Student: The target is a NUDIX domain-containing protein from Imperialibacter: MWELNEEFQARLSDRLKAPLPGVDAQIRMSPTPINQERFAFKERPDAKAGAVLILFHPGTGGIHFPLIQRPEYPGAHSGQVSFPGGKYEKSDRDLLHTALREAEEEVGANPSEITVMGTMSELYIPASNFKVLPVIGISFSTPRFVPEEKEVAQILSADVGNLMKQEIAVKDMIVGPNIKIRSPFFTVEDRVVWGATAMMLGELLQILEDIR

The starting design is a 94-residue minibinder: DEEYREDVQKVVSKFVDDLDDARKKKDKKKLKKALDDYEKDLEKLKKKYKKDEKKQVKLGILQEIQKFYSKFSALDPIFLSDLIDVALSELANQ

Here is the predicted structure of the unmutated complex.
């Protein structure tokens, strides 16, 4: 059903130039989507910035993209699942460079094989005054991913077709000895994906639905 | 309440930034300094808002997060940011 070809690339490119789904799509996957306290924080001009890479590539049965499982933390929910990415550094020309640099460091993705297609809406994380730019890329060849030894426990392969047919479910997560949260989530290779990653996936899946 | 939220944002933003720097450089001294600075910053806020019981509870949550995750040098800054935000929001509803 999903095939990584020039038609997909063209439809994705056109869709990313149109008004993005934005916060409304993001907050459907927020752990506390109605909490007025969270929305009382205002973005400040000195917000720290980061970027992640959503790298579409060919895979078993269709279009895939990599996610990273971070090392597990005793007494908490299983290790964090995230896109490759990280914080902006002064040596980065821009946030697109941040996304590509972090992906190369974390999963060995070769920037010369990646075509940047555009970006999705910035994700603002209020309490830390941190904003994340999701960068969309395509590799027409299947990358040989290599996990960075200390910060990446494993690399997961998200199947677009599988994600598109998941119904939103909610689960209780234990994230500390006295901290339990209730969150919508996605499942990738039997791992729970929630929080900021799920919020970005929420916007991504709406974009993919729009070009289906 | 705007001043409180600004105070929290400044402390948390600095903490996340300092931890990420220590993680990237694999520098245990910087890690310890980031944790110590965060603890001192939170204690200052607890003193500043001593008479506000709701704010005291929220600042306590921030201390619990620091103590729980202080053992883990591999924290992603985006995850840590999101975790702090969610924990403050979720426990405020209890």
């Amino acid at each position: 059903m999903w095939e990584l070809n020039e038609e997909f690339q063209a439809r994705l490119s056109d869709r990313l130039k149109a008004p993005l789904p934005g916060v409304d799509a993001q907050i459907r996957m927020s752990p506390t989507p109605i909490n007025q306290e969270r929305f009382a924080f205002k973005e400040r001009p000195d917000a720290k910035a980061g970027a992640v890479l959503i790298l579409f590539h060919p895979g078993t049965g269709g279009i895939h993209f990599p996610l990273i499982q971070r090392p597990e933390y005793p007494g908490a929910h299983s290790g964090q699942v995230s896109f490759p990415g990280g914080k902006y550094e002064k040596s980065d020309r821009d946030l697109l460079h941040t996304a590509l640099r972090e992906a190369e460091e974390e999963v060995g993705a070769n920037p010369s094989e990646i075509t940047v297609m555009g970006t999705m809406s910035e994700l603002y994380i209020p309490a830390s005054n941190f904003k994340v730019l999701p960068v969309i890329g395509i590799s027409f060849s299947t990358p040989r991913f290599v996990p960075e030894e200390k910060e990446v426990a494993q690399i997961l392969s998200a199947d677009v077709g599988n994600l598109m047919k998941q119904e939103i479910a909610v689960k209780d997560m234990i994230v500390g000895p006295n901290i339990k949260i209730r969150s919508p989530f996605f499942t990738v290779e039997d791992r729970v994906v929630w929080g900021a990653t799920a919020m970005m996936l929420g916007e991504l899946l709406q974009i993919l639905e729009d070009i289906r | 309440d705007e001043e409180y939220r600004e105070d929290v944002q400044k402390v948390v933003s600095k903490f996340v930034d300092d931890l990420d720097d220590a993680r990237k450089k694999k520098d245990k001294k910087k890690l310890k300094k980031a944790l110590d600075d965060y603890e001192k910053d939170l204690e200052k806020l607890k003193k500043k808002y001593k008479k506000d019981e709701k704010k005291q509870v929220k600042l306590g949550i921030l201390q619990e997060i620091q103590k729980f995750y202080s053992k883990f040098s591999a924290l992603d800054p985006i995850f840590l940011s999101d975790l702090i935000d969610v924990a403050l929001s979720e426990l405020a509803n209890q």

What is the site like?

Tutor: Binder helix 1 runs along charged target residues such as Arg44 and Lys87. Helix 3 meets the target loops around Tyr73 and Val175, the following loop reaches target Arg70, and helix 4 lies against target Arg38, Phe130 and Trp194. All structures and changes in binding here are computed rather than measured.

Student: The first step is p.Gln66Ala, at a binder helix 3 position with no lasting target contact. Which way does binding move?

Tutor: Upward, by prediction, so this becomes the template, the design that subsequent edits build on. Ala66 makes no lasting contact either. Alanine favors helices, so it may steady helix 3, where binder Phe68 gains contact with target Tyr73.

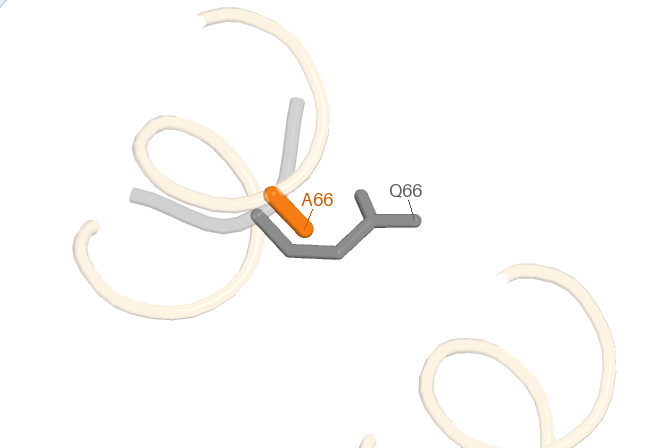
The p.Gln66Ala edit, old side chain gray and new orange, with no target residue (blue in close-ups) near enough to draw. In every panel, a dashed line is a polar contact in that particular model; the description keeps to bonds found in a majority of the models.

Student: Binder loop residue Phe72 rests against target Tyr73 and Pro74. Is p.Phe72Tyr a help, a hindrance or neither?

Tutor: Neither, the prediction says, and the template stays. Tyrosine keeps the same partners, so its hydroxyl seems to add little here.

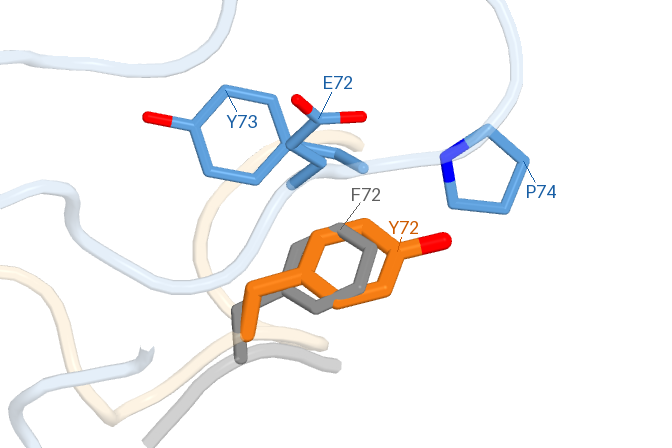
The p.Phe72Tyr edit beside target Glu72, Tyr73 and Pro74.

Student: Binder Arg5 in helix 1 forms a salt bridge with target Glu37, and binder loop residue Ala74 touches target Pro71 and Glu151. Would p.Arg5Val + p.Ala74Phe improve on the template?

Tutor: No, it is a predicted setback. Val5 meets target Ala40 and Phe41, while Phe74 only grazes target Tyr73. The lost charge or the bulkier loop could be responsible.

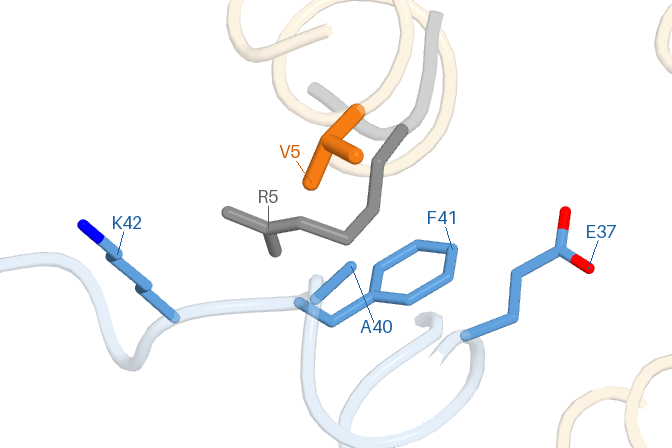
The p.Arg5Val edit with target Glu37, Ala40 and Phe41.

Student: Asn93, in the binder's tail, touches target Pro33. Is binding preserved, improved or reduced after p.Asn93Asp?

Tutor: Preserved in the model, so the template stands. Aspartate has no stable partner, which suggests the proline contact matters little.

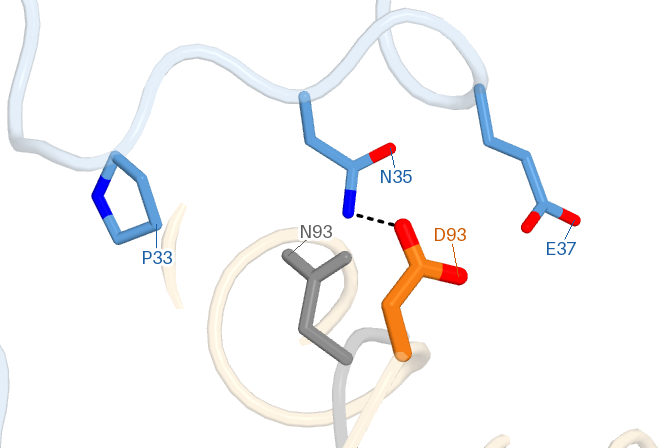
The p.Asn93Asp edit near target Pro33, Asn35 and Glu37.

Student: Binder Val16 in helix 1 brushes target Ser128, while Phe68 in helix 3 spans target Tyr73 to Ala76, plus Gly176 and Pro177. Could p.Val16Glu + p.Phe68Leu boost affinity?

Tutor: No, predicted binding falls sharply. Glu16 hydrogen-bonds to target Ser128, but Leu68 retains only target Tyr73. Leucine probably cannot bridge both loops as the ring does, though this pair does not separate the edits.

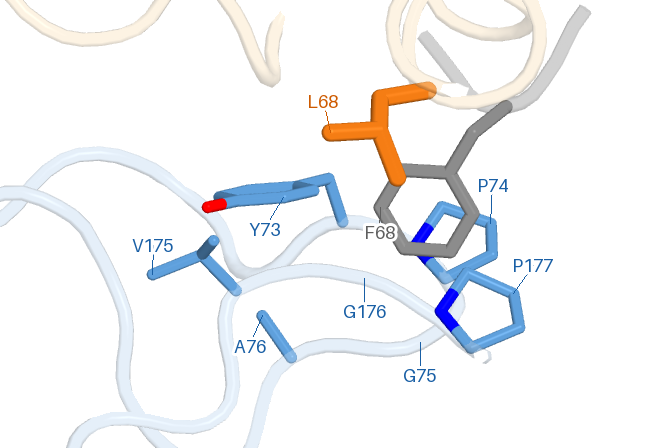
The p.Phe68Leu edit with target Tyr73 to Ala76 and Val175 to Pro177.

Student: Binder loop residue Lys26 sits near another positive charge, target Lys150. In which direction does p.Lys26Asp shift binding?

Tutor: No real shift is predicted, so lysine stays. Asp26 forms a salt bridge with target Lys150, but competition from water may leave such a pair worth little.

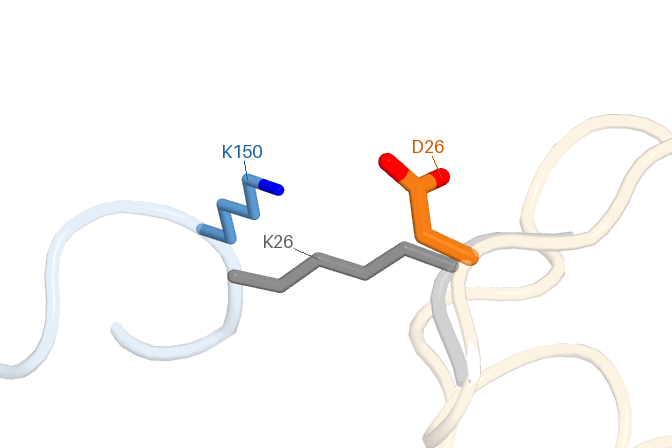
The p.Lys26Asp edit beside target Lys150.

Student: Binder Phe68 spans those two target loops, and binder loop residue Asp76 pairs with target Arg70. What is your verdict on p.Phe68Asn + p.Asp76Trp?

Tutor: A hindrance, as modelled. Asn68 merely skims target Pro177. Trp76 contacts target Val52, Arg70 and Ser82 and hydrogen-bonds to the Gly85 backbone, but forms no salt bridge. Those gains apparently cannot repay the lost ring and charge.

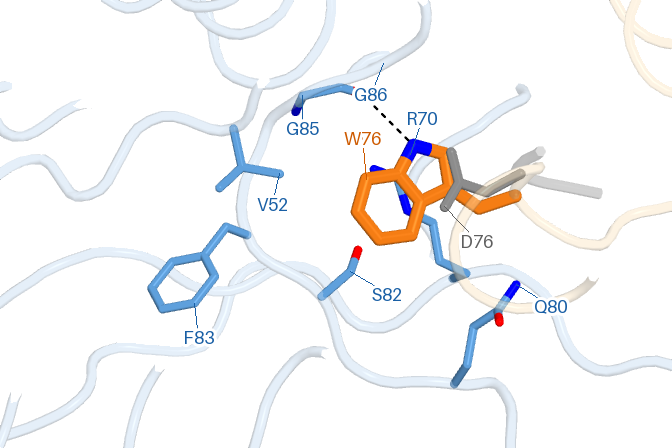
The p.Asp76Trp edit among target Val52, Arg70, Ser82 and Gly85.

Student: Binder Arg23 in helix 1 pairs with target Glu151, as Asp76 does with target Arg70. Would p.Arg23His + p.Asp76Gln make a better template?

Tutor: No, the model shows a setback. His23 hydrogen-bonds to target Glu151, and Gln76 makes only glancing contacts, including target Arg70. Both salt bridges disappear, and either loss might explain it.

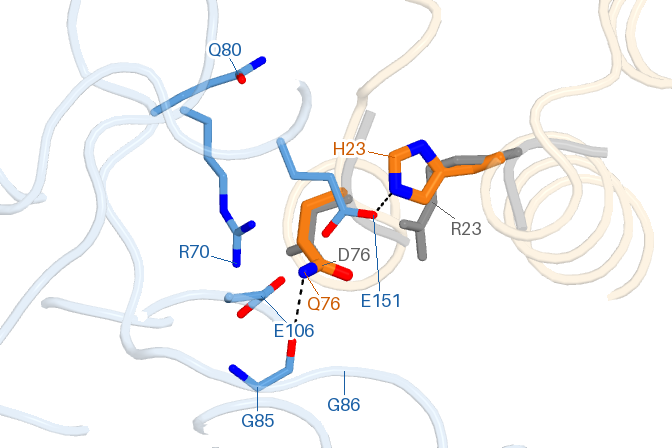
The p.Arg23His + p.Asp76Gln edits with target Arg70, Glu106 and Glu151.

Student: Binder Asp20 in helix 1 touches target Lys87. Binder Tyr69 in helix 3 leans on target Tyr73 and hydrogen-bonds to the target's Val175 backbone. How does binding fare after p.Asp20Glu + p.Tyr69Arg?

Tutor: It is predicted to be reduced. Glu20 keeps the lysine contact, whereas Arg69 finds no lasting partner. Losing the tyrosine seems the likelier cause, though it is not isolated.

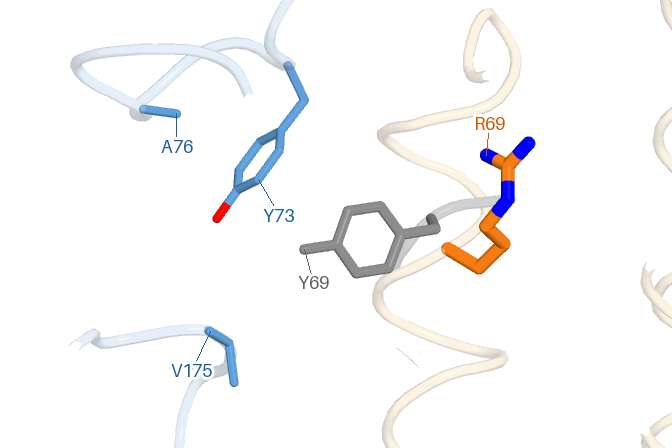
The p.Tyr69Arg edit near target Tyr73, Ala76 and Val175.

Student: In binder helix 4, Val86 touches target Pro31, Ile181 and Trp194, and Glu90 touches target Pro33. Could p.Val86Ile + p.Glu90Val strengthen binding?

Tutor: Yes, it is expected to, and both edits join the template. Ile86 lies against target Pro31 and Ile181, and Val90 lightly brushes target Thr32, Pro33, Lys180 and Ile181. This largely nonpolar patch may prefer more hydrocarbon and less charge, but the credit belongs to the pair.

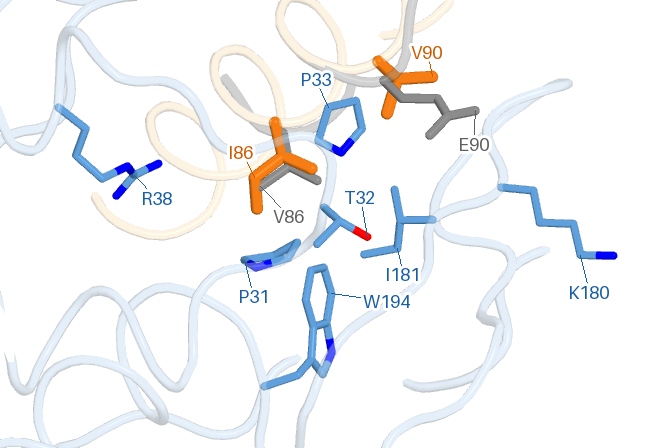
The p.Val86Ile + p.Glu90Val edits with target Pro31, Pro33, Ile181 and Trp194.

Student: Binder Phe72 still meets target Tyr73 and Pro74, and Ile84 in helix 4 grazes target Ala127. Does p.Phe72Tyr + p.Ile84Phe send binding up or down?

Tutor: Down, by prediction. Both new residues keep the old contacts, so these do not explain the drop. Elsewhere, binder Asp17 loses its salt bridge to target Lys48.

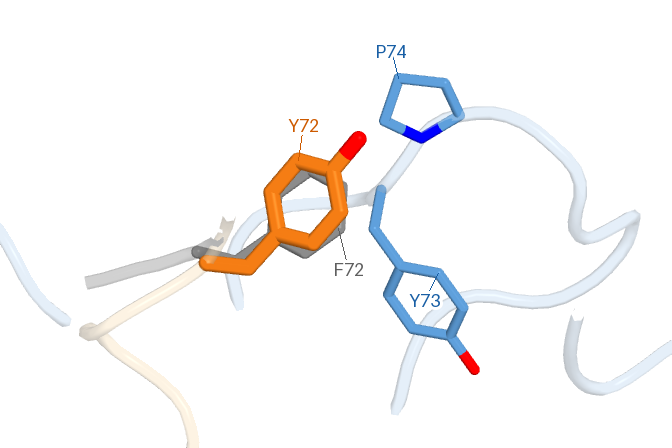
The p.Phe72Tyr edit against target Tyr73 and Pro74.

Student: Binder Tyr4 in helix 1 has no regular target partner, and Phe72 sits as before. Does p.Tyr4Phe + p.Phe72Tyr help, hinder or do neither?

Tutor: It helps in the model, and both edits enter the template. Phe4 stays off the interface, while Tyr72 now meets target Glu72, Tyr73 and Ala76. Binder Arg23 trades its salt bridge with target Glu151 for ones with Glu102 and Glu106. A subtle repositioning may be at work, but p.Phe72Tyr alone is neutral on the earlier template, so neither edit earns sole credit.

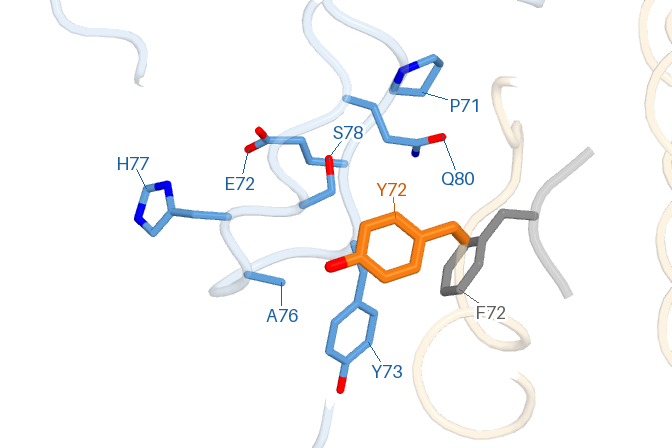
The p.Phe72Tyr edit among target Glu72, Tyr73 and Ala76.

Student: In binder helix 1, Val8 skims target Ala127. Its neighbor Gln9 hydrogen-bonds to target Arg44 and the Pro126 backbone, and touches target Ser128 and Asn129. Would switching to p.Val8Phe + p.Gln9His be an improvement?

Tutor: No, a large predicted setback. Phe8 has no stable contact. His9 keeps the bond to target Arg44 and touches Ala127, but loses the backbone bond, perhaps because a rigid ring cannot match glutamine's reach. Either edit could contribute.

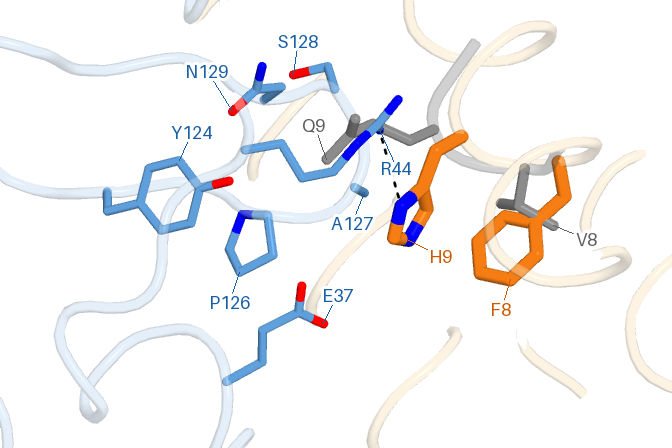
The p.Val8Phe + p.Gln9His edits with target Arg44 and Pro126 to Asn129.

Student: Binder loop residue Ser73 just reaches target Pro71. Does p.Ser73Leu preserve, improve or reduce binding?

Tutor: It reduces computed binding. Leucine gains no lasting contact. The loop may prefer a small polar residue, though the contacts offer little explanation.

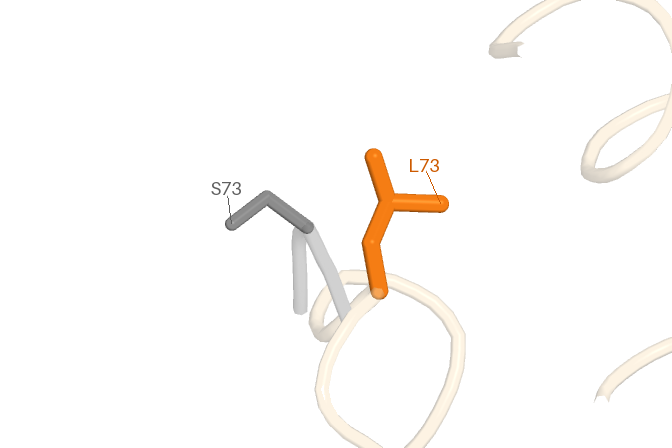
The p.Ser73Leu edit, old binder overlaid on the new pose, with no target residue near enough to draw.

Student: Binder Glu64 in helix 3 lies against target Ile179. Could p.Glu64Asn boost affinity?

Tutor: No, it is expected to weaken binding. Asn64 loses that contact, plausibly because it is shorter, and asparagine also suits helices less well.

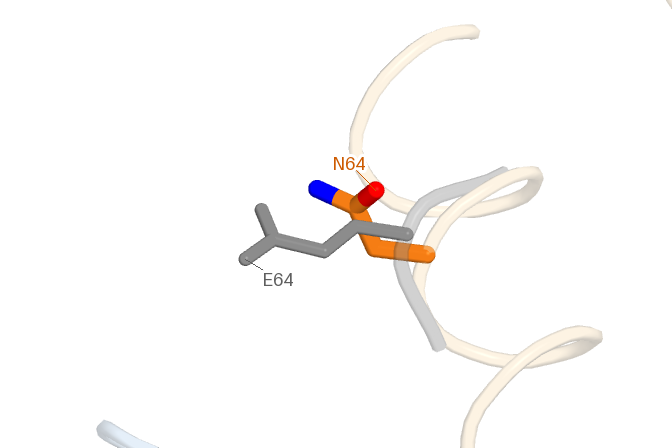
The p.Glu64Asn edit, old binder overlaid on the new pose, with no target residue within drawing range.

Student: Binder Phe68 now covers target Ile174 through Pro177. Which way does p.Phe68Leu alone move binding?

Tutor: Steeply downward, in the prediction. Leu68 holds only target Gly176. This isolates position 68, and suggests that a broad, flat ring covers the loop as a branched side chain cannot.

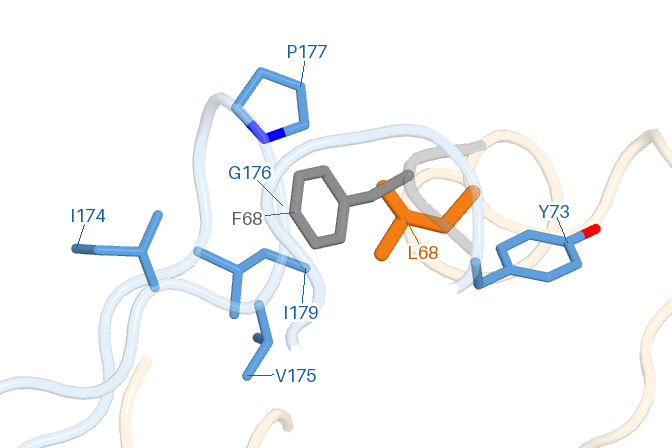
The p.Phe68Leu edit beside target Tyr73 and Ile174 to Pro177.

Student: Binder Tyr69 and Leu83, in helices 3 and 4, both touch target Val175. What is the verdict on p.Tyr69Phe + p.Leu83Ile?

Tutor: A major hindrance, as computed. Phe69 switches to target Tyr73, while Ile83 keeps target Val175 and adds Trp194. The missing hydroxyl or altered branching may matter, but the contacts do not explain so large a fall.

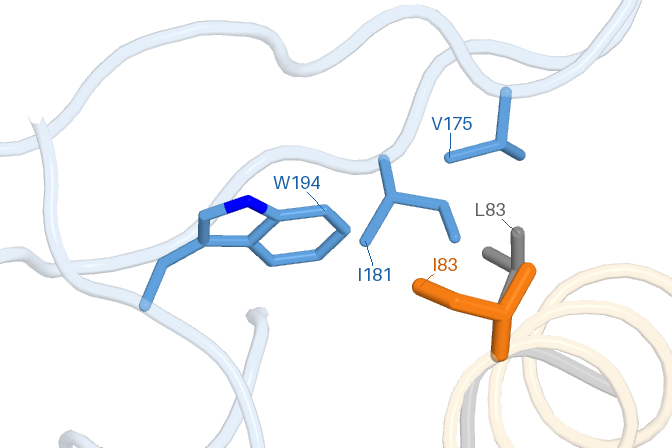
The p.Leu83Ile edit with target Val175, Ile181 and Trp194.

Student: Binder Gln9 bonds to target Arg44 and Pro126. Binder Asp82 in helix 4 pairs with target Arg38 and hydrogen-bonds to the target's Ala196 backbone. Would p.Gln9Ile + p.Asp82Asn beat the template?

Tutor: No, the model gives a severe setback. Ile9 still touches target Ser128 and Asn129 but loses both hydrogen bonds. Asn82 loses the backbone bond and makes a hydrogen bond to target Arg38 in place of the salt bridge. Weakened polar anchoring at either position is the likely cost.

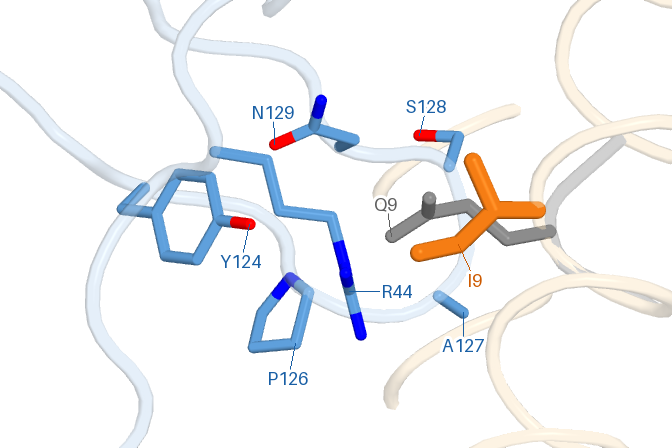
The p.Gln9Ile edit near target Arg44, Pro126, Ser128 and Asn129.

Student: Which design is best overall?

Tutor: The one carrying p.Tyr4Phe + p.Gln66Ala + p.Phe72Tyr + p.Val86Ile + p.Glu90Val. It is predicted to bind far better than the start, with a confidently modelled interface: DEEFREDVQKVVSKFVDDLDDARKKKDKKKLKKALDDYEKDLEKLKKKYKKDEKKQVKLGILQEIAKFYSKYSALDPIFLSDLIDIALSVLANQ

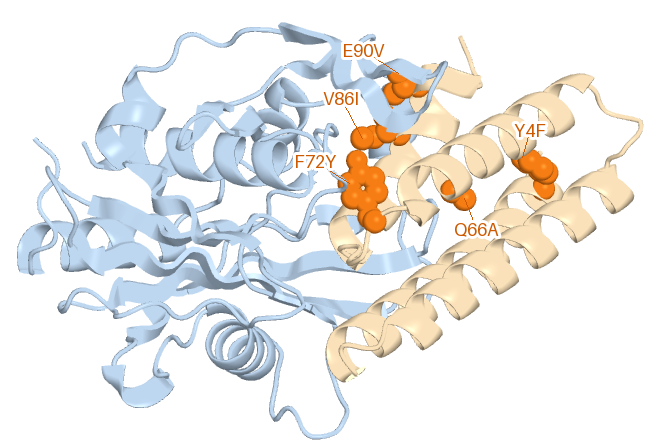
The final complex, target pale blue and binder pale orange, with side chains that differ from the start as orange spheres.

Student: What does this target want from a binder?

Tutor: The predictions most clearly favor phenylalanine at binder position 68, spread over target Ile174 to Pro177. Nearby, they prefer the long Glu64 against target Ile179, alanine at 66 and a small Ser73.

Paired edits give less certain support to the binder's polar anchors: Gln9 for target Arg44 and Pro126, Arg23 for the target's glutamates, and Asp76 and Asp82 for target Arg70 and Arg38. On similar evidence, they favor binder Tyr69 with Leu83 at target Val175, nonpolar Ile86 with Val90 near target Ile181, and binder Tyr72 together with Phe4.

They argue against shrinking the ring at 68, neutralizing the anchoring aspartates, or adding bulk at binder positions 73 and 74. New contacts alone promise little predicted gain, especially when they displace an established salt bridge or backbone hydrogen bond.